Q: A phenylalanine sits on a strand near the start of the target, an ACT domain-containing protein from Candidatus Micrarchaeota. The binder is a nanobody, and both chains are numbered sequentially.

The target sequence: MKELTIFAEDRVGLLAKISNKLSEKKININYISAESIGGTAVIHLVVKDAEKVKRVLEEAGFLTAVSDVLVLKLTDRPGEMGTVAAILAFKGVNIRSVYSLEKKGKGGIFAFKVDDIKKAKEAVRSYVYTGMD

The starting nanobody: QVKLEESGGGSVQAGGSLRLSCAASGHTSSLSPMGWFRQVPGKEREGVARIITGVGRTWYADSVRDRFTISQDNAKNTVYLQMNSLKLEDTAIYYCTLIPYDPDTGRVLEDVWGQGTQVTVSS

The two are predicted to dock like this:
């Protein structure tokens, strides 16, 4: 999974227009957020096939950028998020944000935005989610 | 640090034209949105025009559409606002803005503002 960032004019119905375009192509969105910065809409998507989604959105006239995100599977054991965070901190990897992508059994799939994706993957490799479920 | 350098403000008679410039320096990307806001004293700031540099996608406030044109020089990280057919109502302080974006990490930061430049339109 990767993150897409969309910059667009902040107008009524923008998110509905994007969602409808993706639904027409049967694209599943694992995470979506939208914010306004100085009258510009900033939309973040997490999707499995970022290059396909980028192409679909650009054909619809939306500028998109692709960036890496660390996707981890965590169990529901107490403190597992803290354990992952401690491992990353020990390796000098800064966590910018964490968000839930889906519930999976008694645990979950989480996206981590980090400053060094390669180092992060090495440090927490046993947690890395690679499923196509 | 991103820094914005504005120029081109001044006084002009109604129906005239002015061109504003804004140069960005520091850690900018070709996808960082840049643009202009204006403020009339005693009123809230109003978005005027915005461009996503590199690709040239633009937006305009309805009040300036067809009179103002935002453009870019990617080699200089500079955007321009060509203001034609100026009206008394266009008198304001014009601020250049930029939304910092890091394409490597996907991070979007709070917008950066210039110091502003006065545009005065007289009859």

What kind of evidence is there?

A: Every structure and outcome here is computed, with none measured in an assay. Each mutant is compared with the running best, initially the starting nanobody, which has no reliably predicted placement on the target.

Q: Would W59H, in the binder's CDR2, likely compromise its hold?

A: Yes, the predicted hold weakens. Histidine offers a smaller, more polar ring than tryptophan, but neither version docks convincingly, so contacts cannot explain the drop.

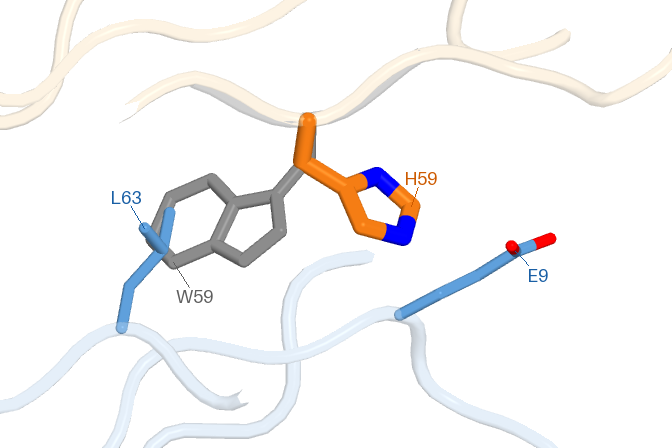
W59H near target Glu9 and Leu63, with the old binder laid onto the new pose, the old side chain gray, the new one orange and target residues blue. Each close-up shows one of several predicted models, with close polar atoms joined by dashes; the text counts only contacts that most of the models share.

Q: Tell me what G106E, in CDR3, does to affinity.

A: It lowers predicted affinity. A flexible glycine gives way to an acidic side chain, and the binding mode stays unresolved.

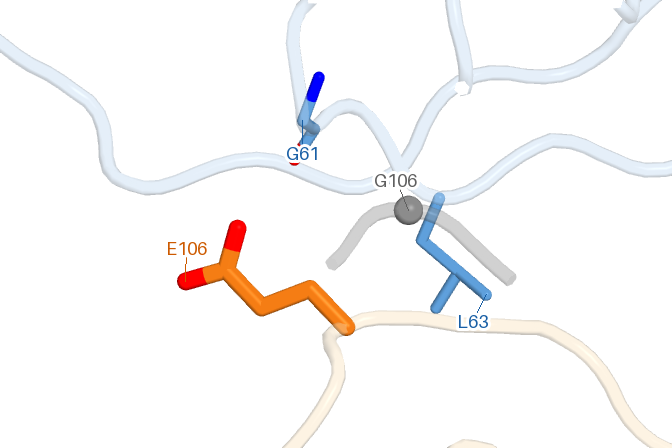
G106E with target Gly61 and Leu63, the old binder laid onto the new pose.

Q: Does G106K weaken or strengthen the grip?

A: It weakens the modelled grip, again without a dependable pose. Since both charges do worse, the loop may need glycine's small size or flexibility.

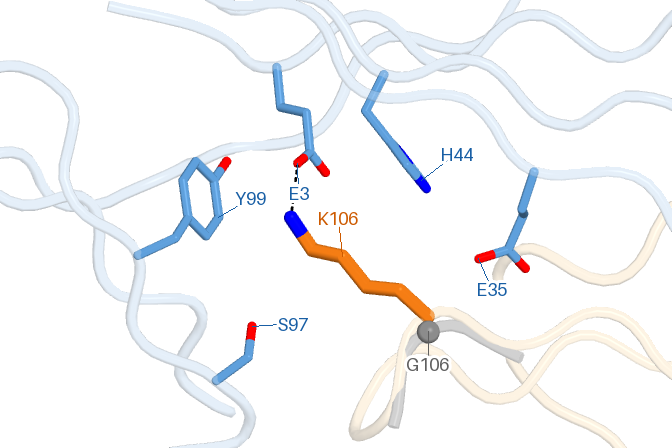
G106K with target Glu3, Glu35 and His44, the old binder laid onto the new pose.

Q: Could G56S/R57I/L109R cost the binder some grip?

A: Yes, it is predicted to loosen. CDR2 loses a glycine and a charge while CDR3 gains a charge. With placement still uncertain, no single substitution can be blamed.

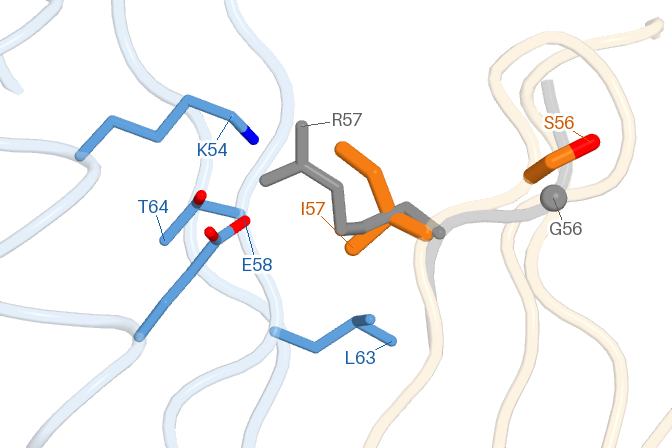
G56S and R57I with target Lys54, Glu58 and Leu63, the old binder laid onto the new pose.

Q: Would R50V/L109V make the binder better?

A: Probably not; it looks worse. Short, branched valines replace longer side chains in CDR2 and CDR3, and there are no trustworthy contacts to interpret.

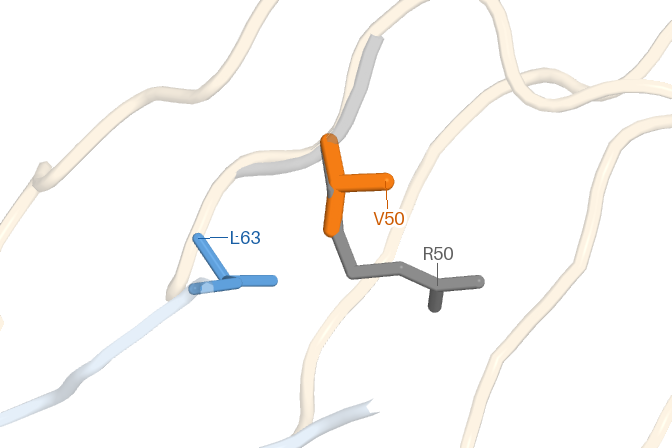
R50V with target Leu63, the old binder laid onto the new pose.

Q: Is L31I, in CDR1, likely to compromise the hold?

A: Unlikely; the predicted hold stays about the same. Exchanging these hydrophobic isomers leaves the docking unsettled, and the starting nanobody remains the running best.

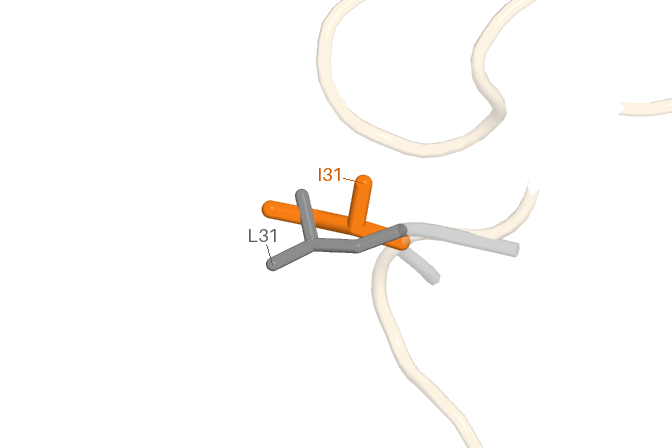
L31I, the old binder laid onto the new pose, with no target residue near enough to draw.

Q: What does Y101F, in CDR3, do to affinity?

A: It raises predicted affinity, and this mutant becomes the running best. A definite pose emerges, with the binder's Phe101 against the target's strand residues Thr5, Phe7 and Ala65. Only a hydroxyl is removed, which suggests this largely nonpolar patch accepts a ring but poorly accommodates a polar tip.

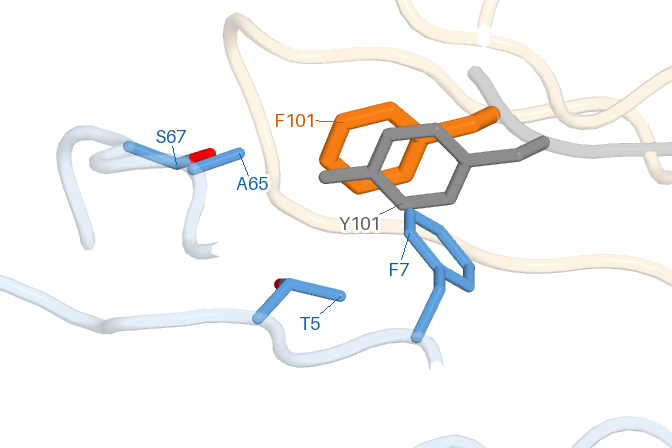
Y101F with target Thr5, Phe7, Ala65 and Ser67.

Q: Does T105N strengthen the grip or weaken it?

A: It strengthens the computed grip and is carried forward. In CDR3, Thr105 rests against the target's Asp115, whereas Asn105 only grazes a wider area that includes the target's Asp68, Arg96 and Asp115. An amide plausibly suits these polar surroundings, though such faint contacts do not explain the gain.

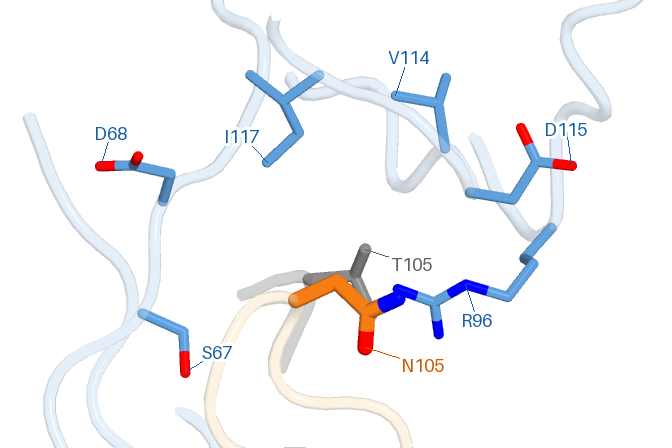
T105N with target Asp68, Arg96, Asp115 and Ile117.

Q: Could D111T, also in CDR3, cost some grip?

A: Yes, the modelled grip loosens. Asp111 leans on the target's Ile37, and Thr111 hydrogen-bonds to that residue's backbone. Meanwhile, the binder's Arg50 and Arg57 lose their backbone hydrogen bonds to the target's Gly38 and Gly61. Those losses may outweigh the new bond and the packing gained elsewhere.

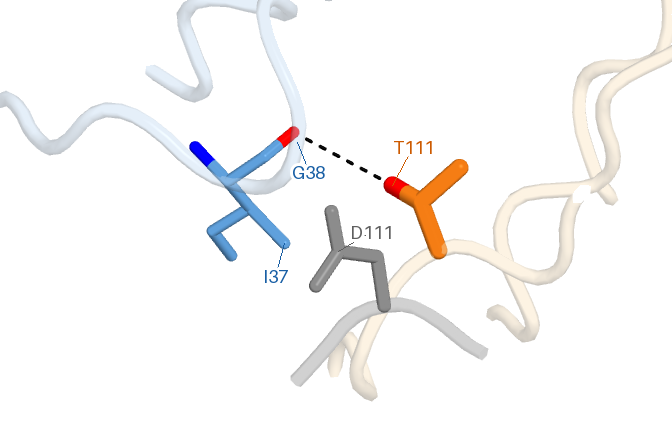
D111T with target Ile37 and Gly38.

Q: Would L109V alone improve the binder?

A: Probably not; it looks far worse. Leu109 only brushes the target's Ile37, yet with valine the pose becomes unreliable. So slight a contact cannot account for this; perhaps branching next to the backbone disturbs the shape of CDR3.

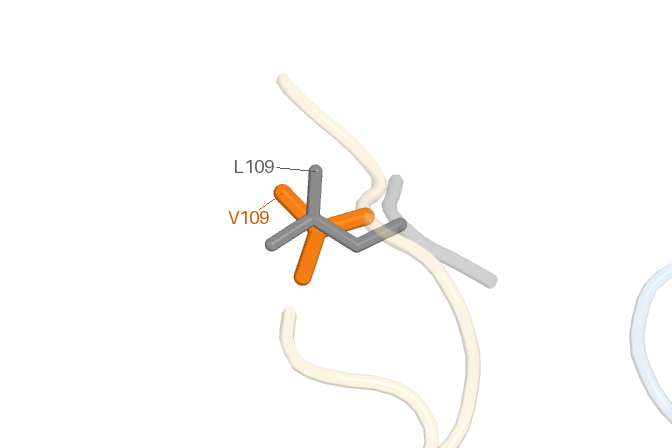
L109V, with no target residue near enough to draw.

Q: Would T53R/R57L, in CDR2, compromise the hold?

A: Unlikely; the predicted hold tightens, and both substitutions join the running best. Position 53 makes no lasting contact either way. Leu57 gives up arginine's hydrogen bond to the target's Gly61 backbone and lies against the target's Glu58 and Leu63. The binder's Arg50 and Trp59 also reach that leucine, and its Ile99 meets the target's Phe7, although some other contacts lapse. Better nonpolar packing may be responsible, but neither substitution is tested alone.

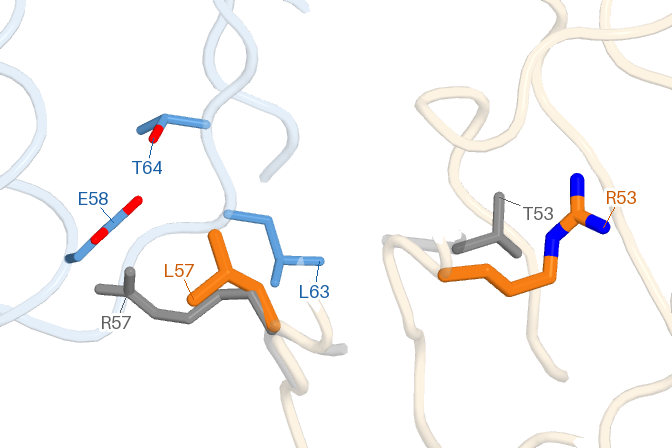
T53R and R57L with target Glu58, Leu63 and Thr64, the old binder laid onto the new pose.

Q: Tell me how V55G/L109R/D111A affects affinity.

A: It raises predicted affinity, so all three are kept. Position 55 in CDR2 has no stable contact before or after. Arg109 skims the target's Ile37 as leucine does, and Ala111 sits more lightly than aspartate, grazing the target's Ile37 and Gly38.

The gains appear elsewhere: the binder's Leu31, Ile52 and framework Trp113 settle against the target's Ala65, Phe7 and Gly38, respectively. The nanobody may seat better overall, with no substitution individually credited.

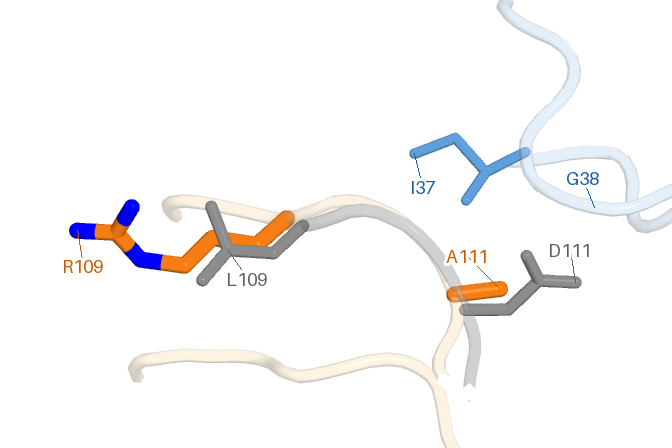
L109R and D111A with target Ile37 and Gly38.

Q: Does N105W weaken or strengthen the grip?

A: It greatly weakens the predicted grip. In the running best, Asn105 hydrogen-bonds through its backbone to the target's Arg96, bonds to the backbone of the target's Asp115 and touches the target's Ile117. Tryptophan merely lies against Arg96, and the binder's Ile52 also leaves the target's Phe7. The bulky ring probably cannot fit this polar arrangement.

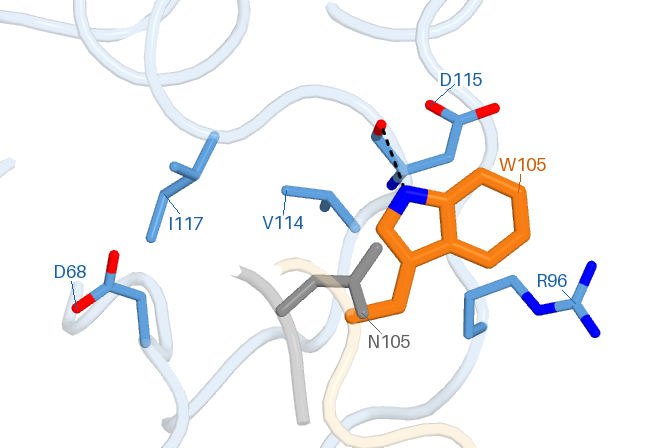
N105W with target Asp68, Arg96, Asp115 and Ile117.

Q: Could I99R/G106R, both in CDR3, cost the binder grip?

A: Yes, a great deal in the prediction, and the pose is no longer dependable. Ile99 covers the target's Phe7 and Thr40, while Gly106 passes close to the target's Glu3, His44, Arg96 and Lys113. Arginine could bury a charge at the first position or crowd the second; the mutant does not separate these possibilities.

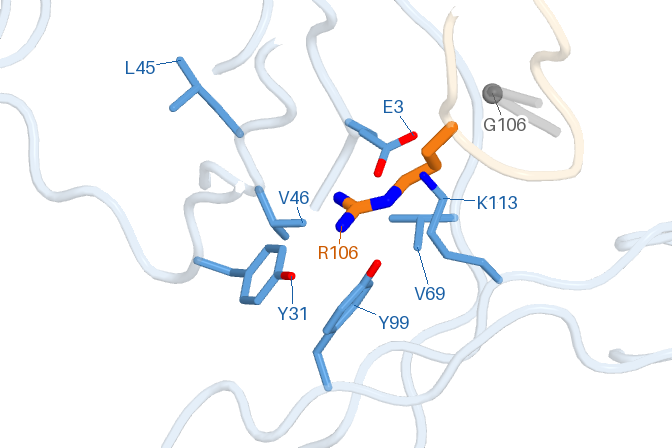
G106R with target Glu3, Tyr99 and Lys113, the mutant laid onto the earlier design's pose.

Q: Would R50E/R107T make the binder better?

A: Probably not; it looks much worse. Arg50 forms a salt bridge with the target's Glu9, whereas Glu50 hydrogen-bonds to the target's Thr40. In CDR3, Arg107 lies along the target's Arg96 despite their like charges; threonine scarcely reaches it, and the binder's Asn105 loses its bond to that arginine. Any relief from repulsion seems too small to offset these combined losses.

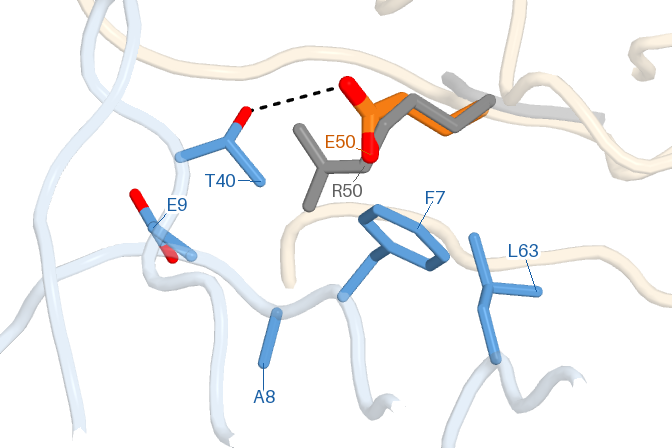
R50E with target Phe7, Glu9 and Thr40.

Q: Would P33I/F101L likely compromise the hold?

A: Yes, severely in the model, leaving no convincing placement. Pro33 in CDR1 and Phe101 both press against the target's Phe7. The replacements are still hydrophobic, so shape probably matters, whether proline's rigidity, phenylalanine's flat ring or both.

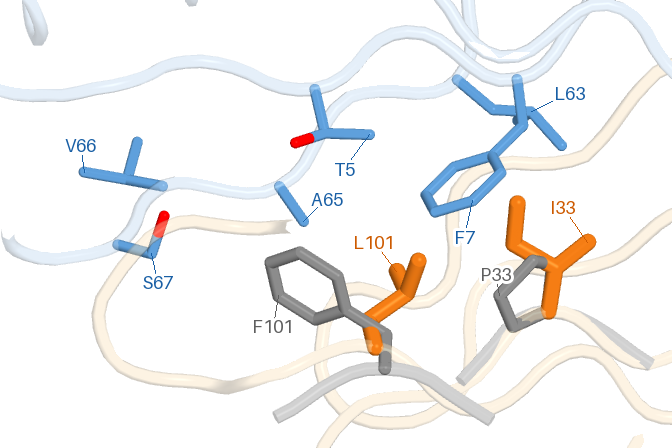
P33I and F101L with target Thr5, Phe7 and Ala65, the mutant laid onto the earlier design's pose.

Q: What does P33T/F101Y do to affinity?

A: It lowers predicted affinity sharply, and the docking becomes uncertain. Both substitutions put hydroxyls where nonpolar side chains meet the target's Phe7. This agrees with the earlier advantage of phenylalanine over tyrosine, although losing the proline may contribute.

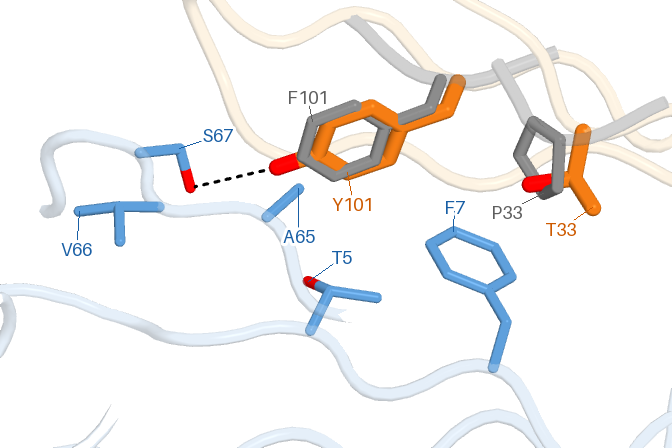
P33T and F101Y with target Thr5, Phe7 and Ala65.

Q: Does L31I/N105K/R107Y strengthen or weaken the grip?

A: It weakens the computed grip considerably. Ile31 retains only faint contact with the target's Ala65. Lys105 rests on the target's Asp115 but lacks asparagine's hydrogen bonds. Tyr107 removes the like-charge pairing with the target's Arg96 and bonds to the Asp115 backbone, and new backbone bonds form elsewhere in CDR3. These evidently do not compensate. Losing Asn105 is a plausible cause, given the tryptophan result, but is not isolated here.

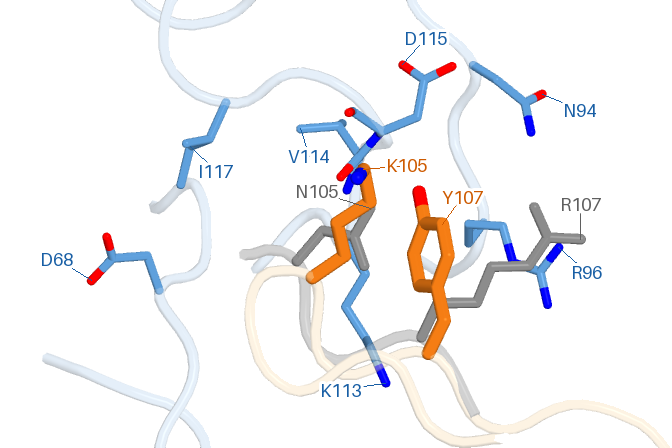
N105K and R107Y with target Asp68, Arg96, Lys113 and Asp115.

Q: Which design comes out best overall?

A: The one carrying T53R/V55G/R57L/Y101F/T105N/L109R/D111A. It is predicted to bind far better than the starting nanobody, with a confidently modelled interface.

Its sequence: QVKLEESGGGSVQAGGSLRLSCAASGHTSSLSPMGWFRQVPGKEREGVARIIRGGGLTWYADSVRDRFTISQDNAKNTVYLQMNSLKLEDTAIYYCTLIPFDPDNGRVREAVWGQGTQVTVSS

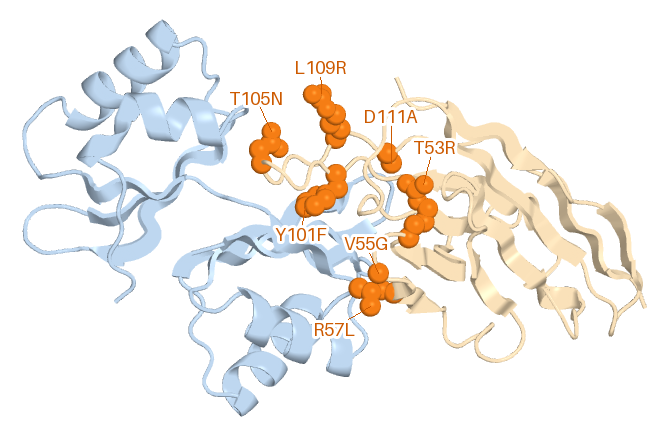
The whole final complex, target pale blue and binder pale orange, with side chains that differ from the start as orange spheres.

Q: What does this target want from a binder?

A: The predictions favor nonpolar cover for the target's Phe7, supplied by the binder's Pro33, Ile52, Ile99 and especially an aromatic ring without a hydroxyl at 101. Around that center, the binder's Leu31 meets the target's Ala65, Leu57 its Glu58, and Trp59 its Glu9 and Leu63. The binder's Val108 covers the target's Ile37 and Val42, while framework Phe37 and Trp113 lie against the target's Gly39 and Gly38.

On the polar side, they favor a positive charge at binder position 50, facing the target's Glu9, and a compact amide at 105, near the target's Arg96 and Asp115. Glycine at 106 and arginine at 107 look worth keeping, though the evidence comes from uncertain poses or combined substitutions.

They disfavor tryptophan at 105, valine at 109, threonine at 111, and mutants that bring charges or hydroxyls against the target's Phe7. An added hydrogen bond or a removed like-charge pair does not guarantee better predicted binding when other contacts are lost.